The target was a MoaD family protein from Methanobacterium.

Target sequence: MPEIKFLSNLADLTGEKSLTIEYDGEVSGLIDNLDTKFKGKDFKTTIIDDAGNVKDFVKILINGNDIRGTGGLSSPVKDDDEIVIFQTLAGG

Starting antibody Fv, with each chain numbered sequentially: VH: QITLKESGPTLVKPTQTLTLTCTVSGFSLTEYGVHWIRQPPGKALEWLGVIFDNDKKRYNAAFMSRLTITKDNSKNQVVLTMNNMDPVDTATYYCARINEPRAAFKYWGQGTLVTVSS VL: DIQMTQSPSSLSASVGDRVTITCKASQDIFIILAWYQQKPGKAPKLLIYDASNLETGVPDRFSGSGYGTDFTFTISSLQPEDIATYFCQQGFSLPATFGQGTKLEIK

Predicted starting complex, target first:
């Protein structure tokens, strides 16, 4: 199962530093599953803009690689992946 | 073409207030924040602060007590005000912008050297 | 604040040499590290963002690697025009912080 780590403000938002989840698919579907898990916390709207893209100050890394270099929200999530989600420079 | 340019005095006496203006072109201050960064001669760059597109501000704690950043979106101007200048504040002052979605400064002004001397 | 410690502080090398500069962060910054070139009297020029991504128009003899706290910048074959000071910058959190720089000279 992929492991998801939440850093900085996202750890505060979710109430979790990390979790594992049963999931097979693309990052977009993972975000939807996480948004359902964190119902009422505005998880998806915190990291995805109105156009459906990852917000510019949000990083999503799969095994240390920014998904913007691997297909964005269409990037595949594999078993044993480490996924890190955080906000940069927005720490205000 | 994205440009930033610093303007203001180049010589300031100790205890005086420094005011620098960054004039921007090629982008809107309603869409991108502008950062102030300085470099003392022969030393590392120091991040001073930022004013974001939504007027939210962040200051480096080391300068927070004497630093103010404001802007006028319609004039494409961002203003740095730094009170109680001291000779150790002698530096080249830059305004800079991040290249989205990167957390790095791609666009810099030419910089202005400010000397603080009696 | 996140400290960026850069090594070496100065370096002298010959044209064609491989040059390596290191940068260490005081805490995990993942890949959120940039490298800059600065020539005397000029503003910094961004070379590398997100540890390893080459900025547009930057020659491919420049490269970067690293994850977490330990980062490396490499010039594969030093050219005369590469005389400059090089420094790293973390963009993970505010305040943005910079390495003290490495002054590179050609023998």
């Amino acid at each position: 199962m992929p492991e998801i780590k939440f850093l900085s403000n996202l750890a505060d938002l979710t109430g979790e530093k990390s979790l594992t989840i049963e999931y097979d698919g693309e990052v977009s579907g993972l975000i939807d599953n996480l948004d359902t898990k964190f119902k009422g916390k505005d998880f998806k709207t915190t990291i995805i803009d109105d156009a459906g893209n990852v917000k510019d100050f949000v990083k999503i890394l799969i095994n240390g690689n920014d998904i913007r270099g691997t297909g964005g929200l269409s990037s595949p999530v594999k078993d044993d992946d480490e996924i890190v989600i955080f906000q940069t420079l927005a720490g205000g | 073409q994205i440009t930033l340019k610093e303007s203001g005095p180049t010589l300031v006496k100790p205890t005086q207030t420094l005011t620098l203006t960054c004039t921007v072109s090629g982008f809107s201050l309603t869409e991108y924040g502008v950062h102030w960064i300085r470099q003392p001669p022969g030393k590392a760059l120091e991040w001073l602060g930022v004013i974001f597109d939504n007027d939210k501000k962040r200051y480096n704690a080391a300068f927070m007590s004497r630093l103010t950043i404001t802007k006028d979106n319609s004039k494409n101007q961002v203003v740095l005000t730094m009170n109680n200048m001291d000779p150790v504040d002698t530096a080249t002052y830059y305004c800079a912008r991040i290249n989205e979605p990167r957390a790095a400064f791609k666009y810099w002004g030419q910089g202005t050297l400010v000397t603080v001397s009696s | 604040d996140i400290q960026m410690t850069q090594s070496p502080s100065s370096l002298s090398a010959s044209v064609g040499d491989r040059v390596t500069i290191t940068c260490k962060a005081s805490q995990d910054i993942f890949i959120i590290l940039a490298w800059y070139q600065q020539k005397p009297g000029k503003a910094p020029k961004l070379l590398i963002y997100d540890a390893s991504n080459l900025e547009t128009g930057v020659p491919d003899r420049f490269s970067g690697s690293g994850y977490g706290t330990d980062f490396t910048f490499t010039i594969s074959s030093l050219q005369p025009e590469d005389i400059a000071t090089y420094f790293c910058q973390q963009g993970f959190s505010l305040p943005a912080t910079f390495g003290q720089g490495t002054k590179l000279e050609i023998k």

All structures were predicted, and every outcome was computed from their interfaces rather than measured.

## Mutant 1

Light-chain F92Y added a hydroxyl to a CDR-L3 ring that lay against target F86. The mutant came out behind the starting design in the prediction and was dropped. It could not be placed reliably on the target, so no contacts explained the setback.

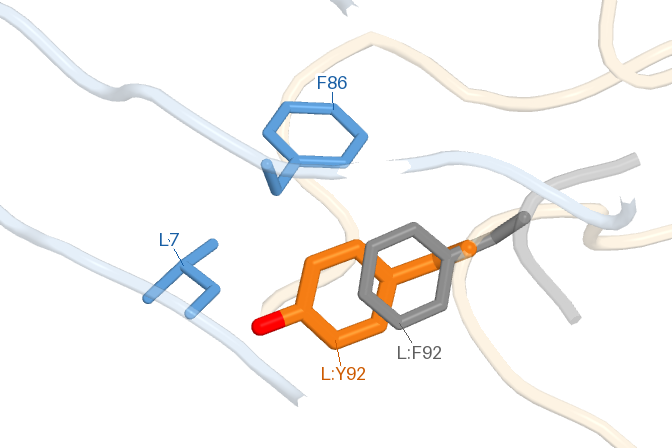
Light-chain F92Y is shown with target L7 and F86, with the old side chain gray, the new one orange and target residues blue. In every panel, a dashed line is a polar contact in that particular model; some don't hold up in repeat predictions, and the text doesn't count them.

## Mutant 2

Heavy-chain E100R was combined with light-chain I31Y and D50P. In that order, the original residues touched target D56, touched L61 and formed a salt bridge with K59. The set was predicted to be strongly deleterious and was discarded. No dependable binding mode emerged, perhaps partly because proline could not pair with the lysine.

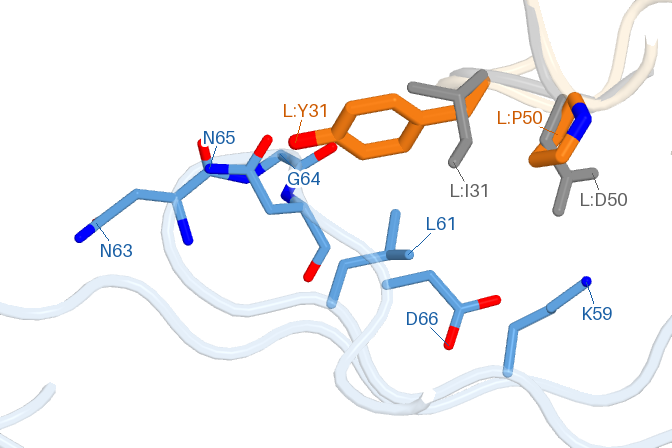
Light-chain I31Y and D50P are overlaid on the earlier pose, with target K59, L61 and D66.

## Mutant 3

Light-chain F30V and I32V, in CDR-L1, accompanied F92Y. F30 had contacted target L7, L61 and V84, I32 had contacted K59 and F86, and F92 had also met F86. This mutant came out ahead in the prediction and became the best design so far. All three new residues gathered around target F86, V32 also reached target T88, and Y92 formed a backbone hydrogen bond with target L89. Since F92Y alone had been unfavorable, the smaller valines may have let the tyrosine settle.

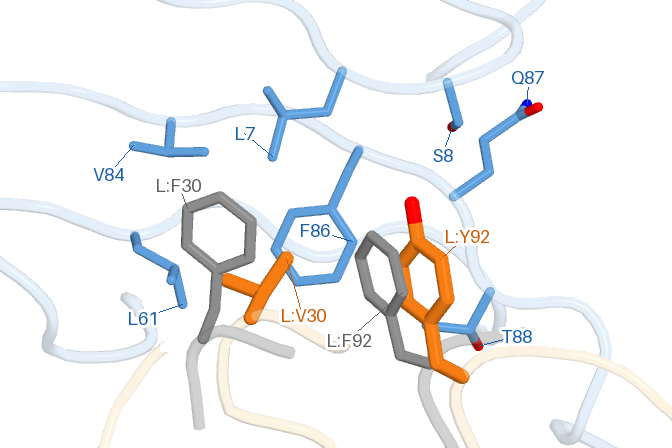
Light-chain F92Y and F30V appear with target L7, L61, V84 and F86.

## Mutant 4

Heavy-chain G33H and F52H changed residues that respectively grazed and rested on target G92, while light-chain V32Y replaced a contact with target F86 and T88. The prediction put the mutant far behind the best design so far, and it was not kept. Its placement was uncertain. Crowding by the larger side chains was a possible cause.

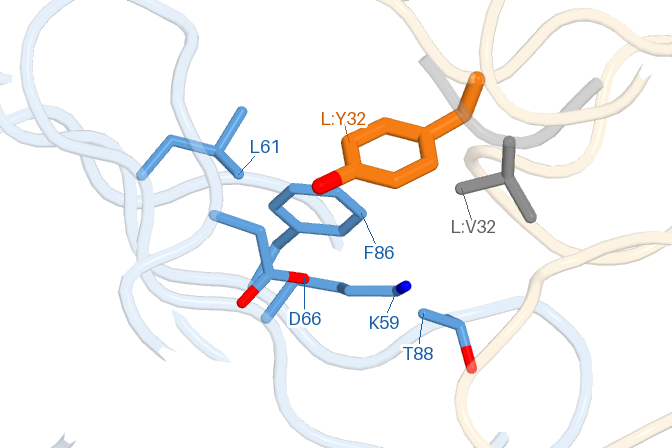
Light-chain V32Y is drawn with target K59, F86 and T88.

## Mutant 5

Light-chain D50Y replaced the CDR-L2 partner of target K59, and light-chain Y92W enlarged a residue that contacted target F86 and the L89 backbone. Predicted to be highly deleterious, the pair was rejected. No reliable complex was obtained, and either the lost charge or the added bulk could have been responsible.

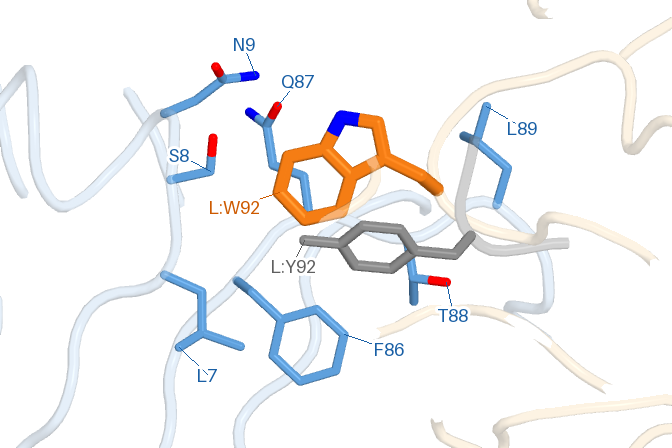
Light-chain Y92W is shown with target S8, F86 and L89.

## Mutant 6

Light-chain V30D put a carboxylate where valine had leaned on target F86. It fell far behind in the prediction, so valine stayed. Although the pose was unresolved, the likely cost was removing water from a charge beside a hydrophobic patch, which had accommodated both phenylalanine and valine.

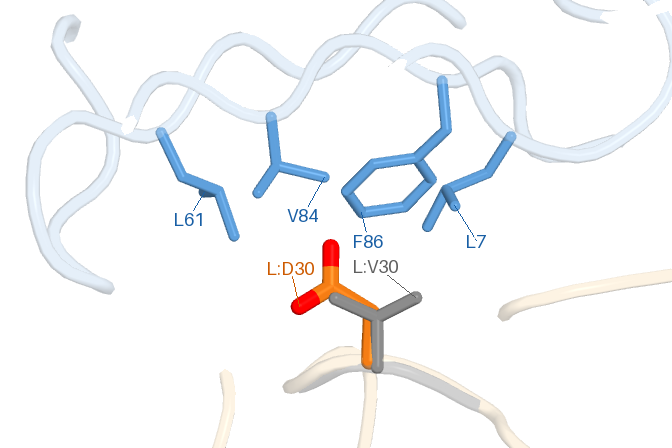
Light-chain V30D is superimposed on the earlier pose, with target L7, L61, V84 and F86.

## Mutant 7

Heavy-chain R102H was made with light-chain V32Y and L94G. R102 had formed a salt bridge with target D56 and a hydrogen bond to the target G92 backbone; V32 had touched target F86 and T88, and L94 target L89. The combination was predicted to be severely deleterious and was abandoned. Without a trustworthy pose, the effects of lost charge, added bulk and a missing leucine side chain could not be separated.

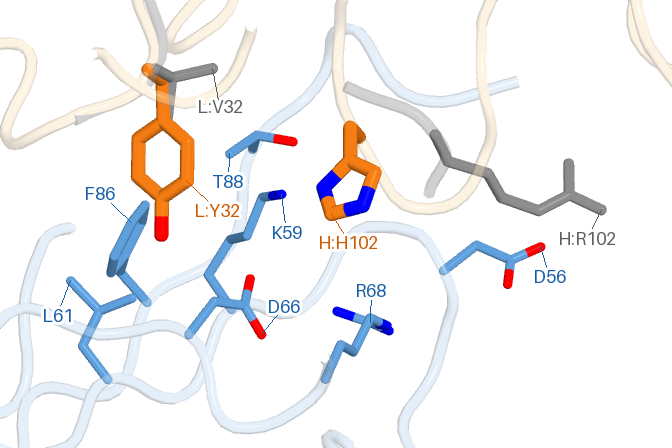
Light-chain V32Y and heavy-chain R102H are overlaid on the earlier pose, with target D56, K59, F86 and T88.

## Mutant 8

Light-chain V32M and D50W altered the valine against target F86 and T88 and the aspartate paired with target K59. The best design so far remained far ahead in the prediction. The mutant had no convincing placement, possibly because two larger residues crowded this region while the salt bridge was removed.

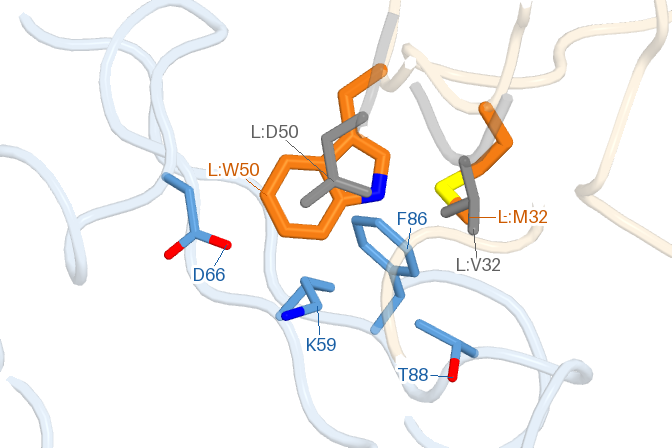
Light-chain D50W and V32M appear with target K59, D66, F86 and T88.

## Mutant 9

Light-chain S93G removed a CDR-L3 side chain at a position that only brushed target L89. The mutation was predicted to be beneficial and was carried forward. Glycine made equally little contact, but CDR-H3 changed: heavy-chain I98 met target F57, and heavy-chain E100 met target D56 despite their like charges, while heavy-chain R102 lost its salt bridge. Greater backbone freedom may have helped the loops readjust.

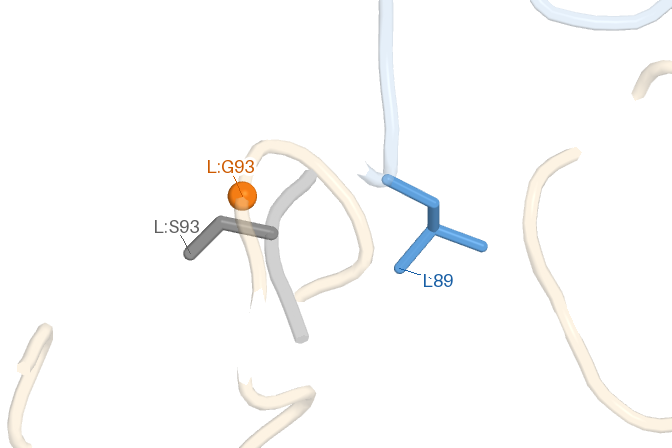
Light-chain S93G is drawn with target L89.

## Mutant 10

Heavy-chain Y32H changed a CDR-H1 residue with no persistent target contact. The mutant moved ahead in the prediction and was adopted. Histidine made no lasting contact either. Elsewhere, light-chain Y92 gained a hydrogen bond to the target S8 backbone, the charge of heavy-chain E100 no longer sat close to target D56, and heavy-chain P101 lost its backbone bond to target K59. Any benefit was presumably indirect.

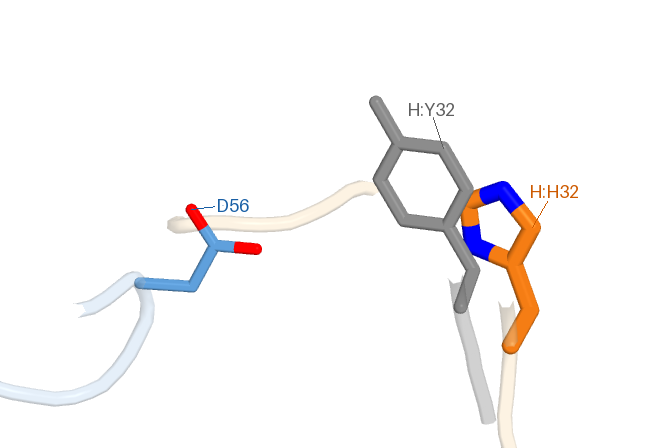
Heavy-chain Y32H is shown with target D56.

## Mutant 11

Heavy-chain F52W and R58D both lay in CDR-H2, where F52 rested on target G91 and G92 and R58 had no consistent partner. Together they were predicted to be beneficial, and both were retained. W52 now lay against target F57, while D58 remained without a steady contact. Light-chain Y92 and L94 gained backbone hydrogen bonds with target A90. The indole may have found a better surface in phenylalanine than in glycines, although neither mutation was tested alone.

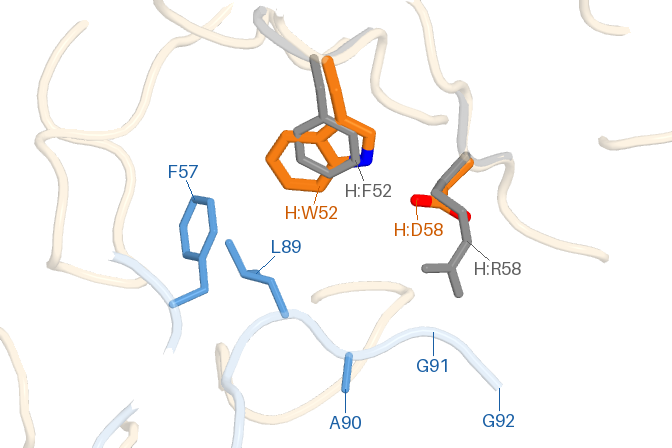
Heavy-chain F52W and R58D appear with target F57, A90, G91 and G92.

## Mutant 12

Heavy-chain P101S was joined by light-chain D50E and G93D. P101 had contacted target D56 and R68, D50 had paired with target K59 near D66, and G93 had skimmed target L89 and A90. This mutant came out far behind in the prediction and was set aside. S101 kept only R68 of its former partners but bonded to target K59 through its backbone. E50 preserved the salt bridge while pressing against target D66, D93 stayed peripheral, and both backbone bonds to target A90 disappeared. Repulsion between acids or the loss of glycine's flexibility may have contributed.

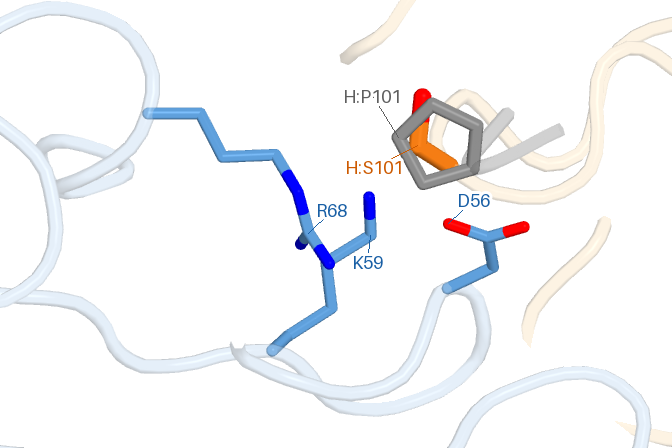
Heavy-chain P101S is drawn with target D56, K59 and R68.

## Mutant 13

Heavy-chain P101V, at the contact with target D56 and R68, accompanied light-chain Y92M and L94S. Y92 had engaged target S8, F86, L89 and A90, and L94 had lain along target L89 to G91. The set was predicted to be roughly neutral and was not adopted. V101 kept both contacts and added a backbone bond to target K59. M92 touched target L7 and F86 and retained the L89 backbone bond, whereas S94 scarcely reached the target. The new contacts may have offset the losses.

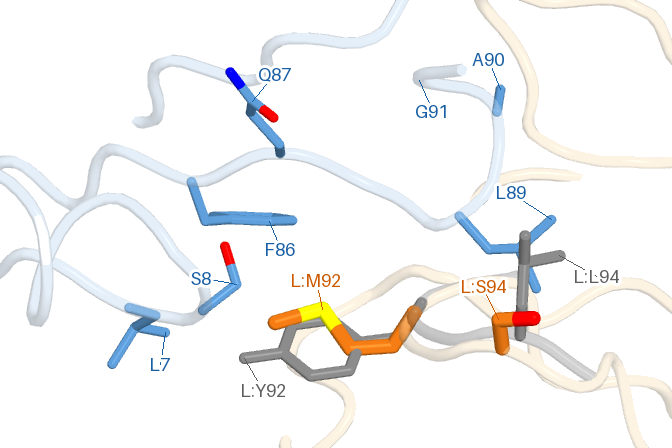
Light-chain Y92M and L94S are shown with target L7, F86, L89 and A90.

## Mutant 14

Light-chain V30I and I31Y enlarged residues that touched target F86 and L61, respectively. In the prediction they came out behind the best design so far, which was kept. I30 additionally reached target L7, and Y31 added a hydrogen bond to target D66, but target K59 lost both its contact with light-chain V32 and its salt bridge with light-chain D50. Those losses probably outweighed the gains.

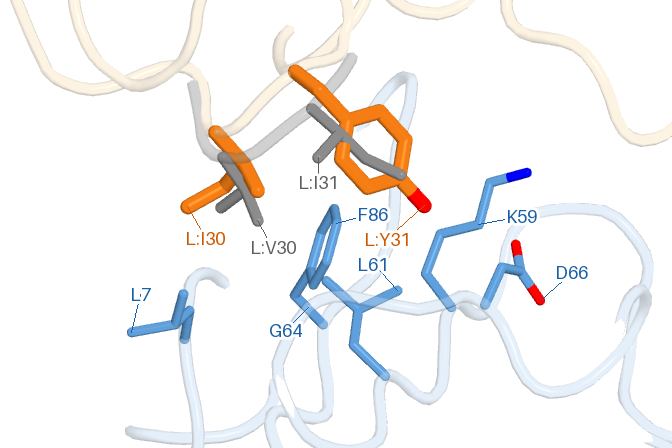
Light-chain I31Y and V30I appear with target L7, K59, L61, D66 and F86.

## Mutant 15

Heavy-chain P101H was combined with light-chain D50V and G91W. The original residues had, respectively, touched target D56 and R68, paired with K59 and formed a backbone hydrogen bond with L89. A strongly deleterious effect was predicted, and none was kept. The binding mode was undetermined; removing the salt bridge and putting tryptophan at a close backbone contact were both plausible causes.

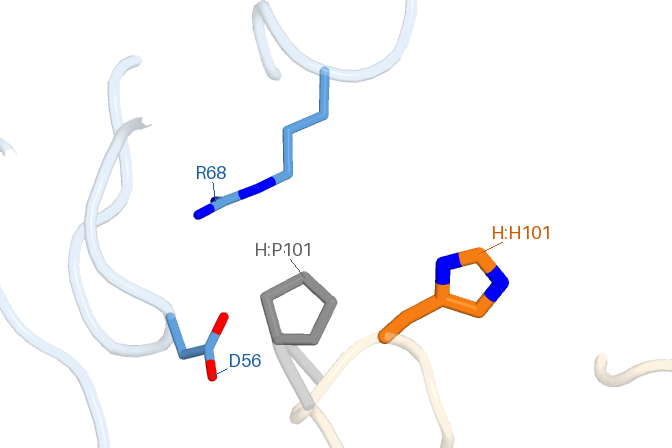
Heavy-chain P101H is superimposed on the earlier pose, with target D56 and R68.

## Mutant 16

Light-chain I31L moved the branch point of a side chain resting on target L61. The mutant came out about level in the prediction, and isoleucine was retained. Leucine kept that contact and also touched target K59, suggesting that either aliphatic shape suited the site.

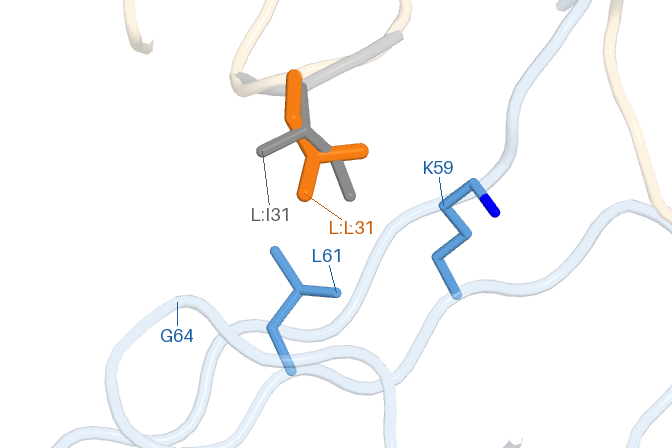
Light-chain I31L is drawn with target K59, L61 and G64.

## Mutant 17

Heavy-chain E100D shortened a residue touching target D56 and F57. With it, light-chain Y92L and L94I changed the two residues bonded to the target A90 backbone, which also covered target F86 and L89 to G91. The mutant was predicted to be highly deleterious and was discarded. The antibody shifted on the target: D100 bonded to the target G91 backbone but lay near the like charge of target D56, L92 kept only target F86, and I94 merely grazed target L89. Disrupted backbone pairing along CDR-L3 was a likely contributor.

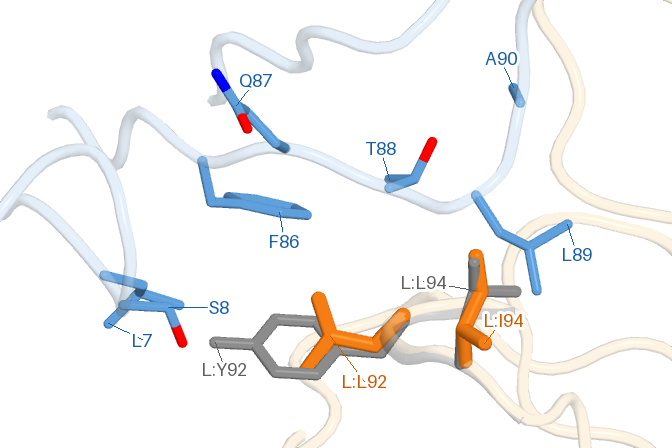
Light-chain Y92L and L94I are shown with target S8, F86, L89 and A90.

## The resulting design

Mutant 11 was the best design overall and came out far ahead of the start in the prediction, with a confidently modelled interface. It carried heavy-chain Y32H, F52W and R58D and light-chain F30V, I32V, F92Y and S93G.

Final sequence: VH: QITLKESGPTLVKPTQTLTLTCTVSGFSLTEHGVHWIRQPPGKALEWLGVIWDNDKKDYNAAFMSRLTITKDNSKNQVVLTMNNMDPVDTATYYCARINEPRAAFKYWGQGTLVTVSS VL: DIQMTQSPSSLSASVGDRVTITCKASQDIVIVLAWYQQKPGKAPKLLIYDASNLETGVPDRFSGSGYGTDFTFTISSLQPEDIATYFCQQGYGLPATFGQGTKLEIK

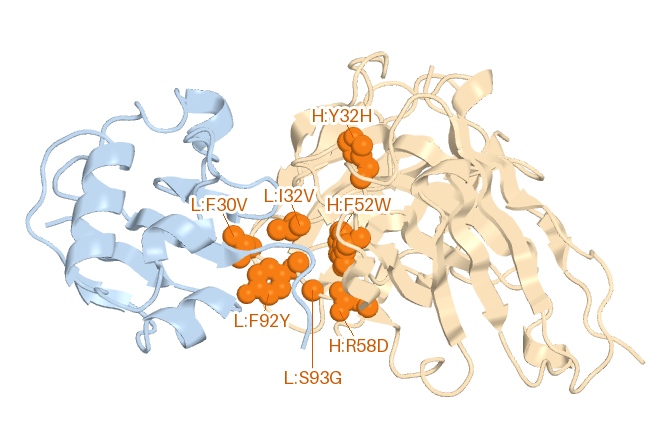
The final complex is shown with the target pale blue, the antibody pale orange and side chains that differ from the start as orange spheres.

The predictions favored compact hydrophobic residues against the target's strands: valines at light-chain 30 and 32 around target F86, and isoleucine or leucine at light-chain 31 against target L61. Light-chain D50 supplied the counter-charge to target K59. Every mutant that replaced it fell far behind, although each also carried other mutations.

Along target L89 and A90, the favored arrangement was backbone pairing by light-chain G91, Y92 and L94, with glycine at 93. Tyrosine at 92 came out ahead only alongside the valines, and methionine there, with serine at 94, was tolerated in one combination. In the heavy chain, aromatic W52 and aliphatic I98 covered target F57, E100 lay against target D56 and F57, compact P101 met target D56 and R68, and small A103 fitted against target T88 and L89.

The clearest feature to avoid was a negative charge at light-chain 30. With less certainty, because the mutations came in groups, the predictions also disfavored bulky residues at light-chain 31, 32 and 91, tryptophan at light-chain 92, and new contacts gained at the expense of the salt bridge to target K59 or the backbone pairing with target L89.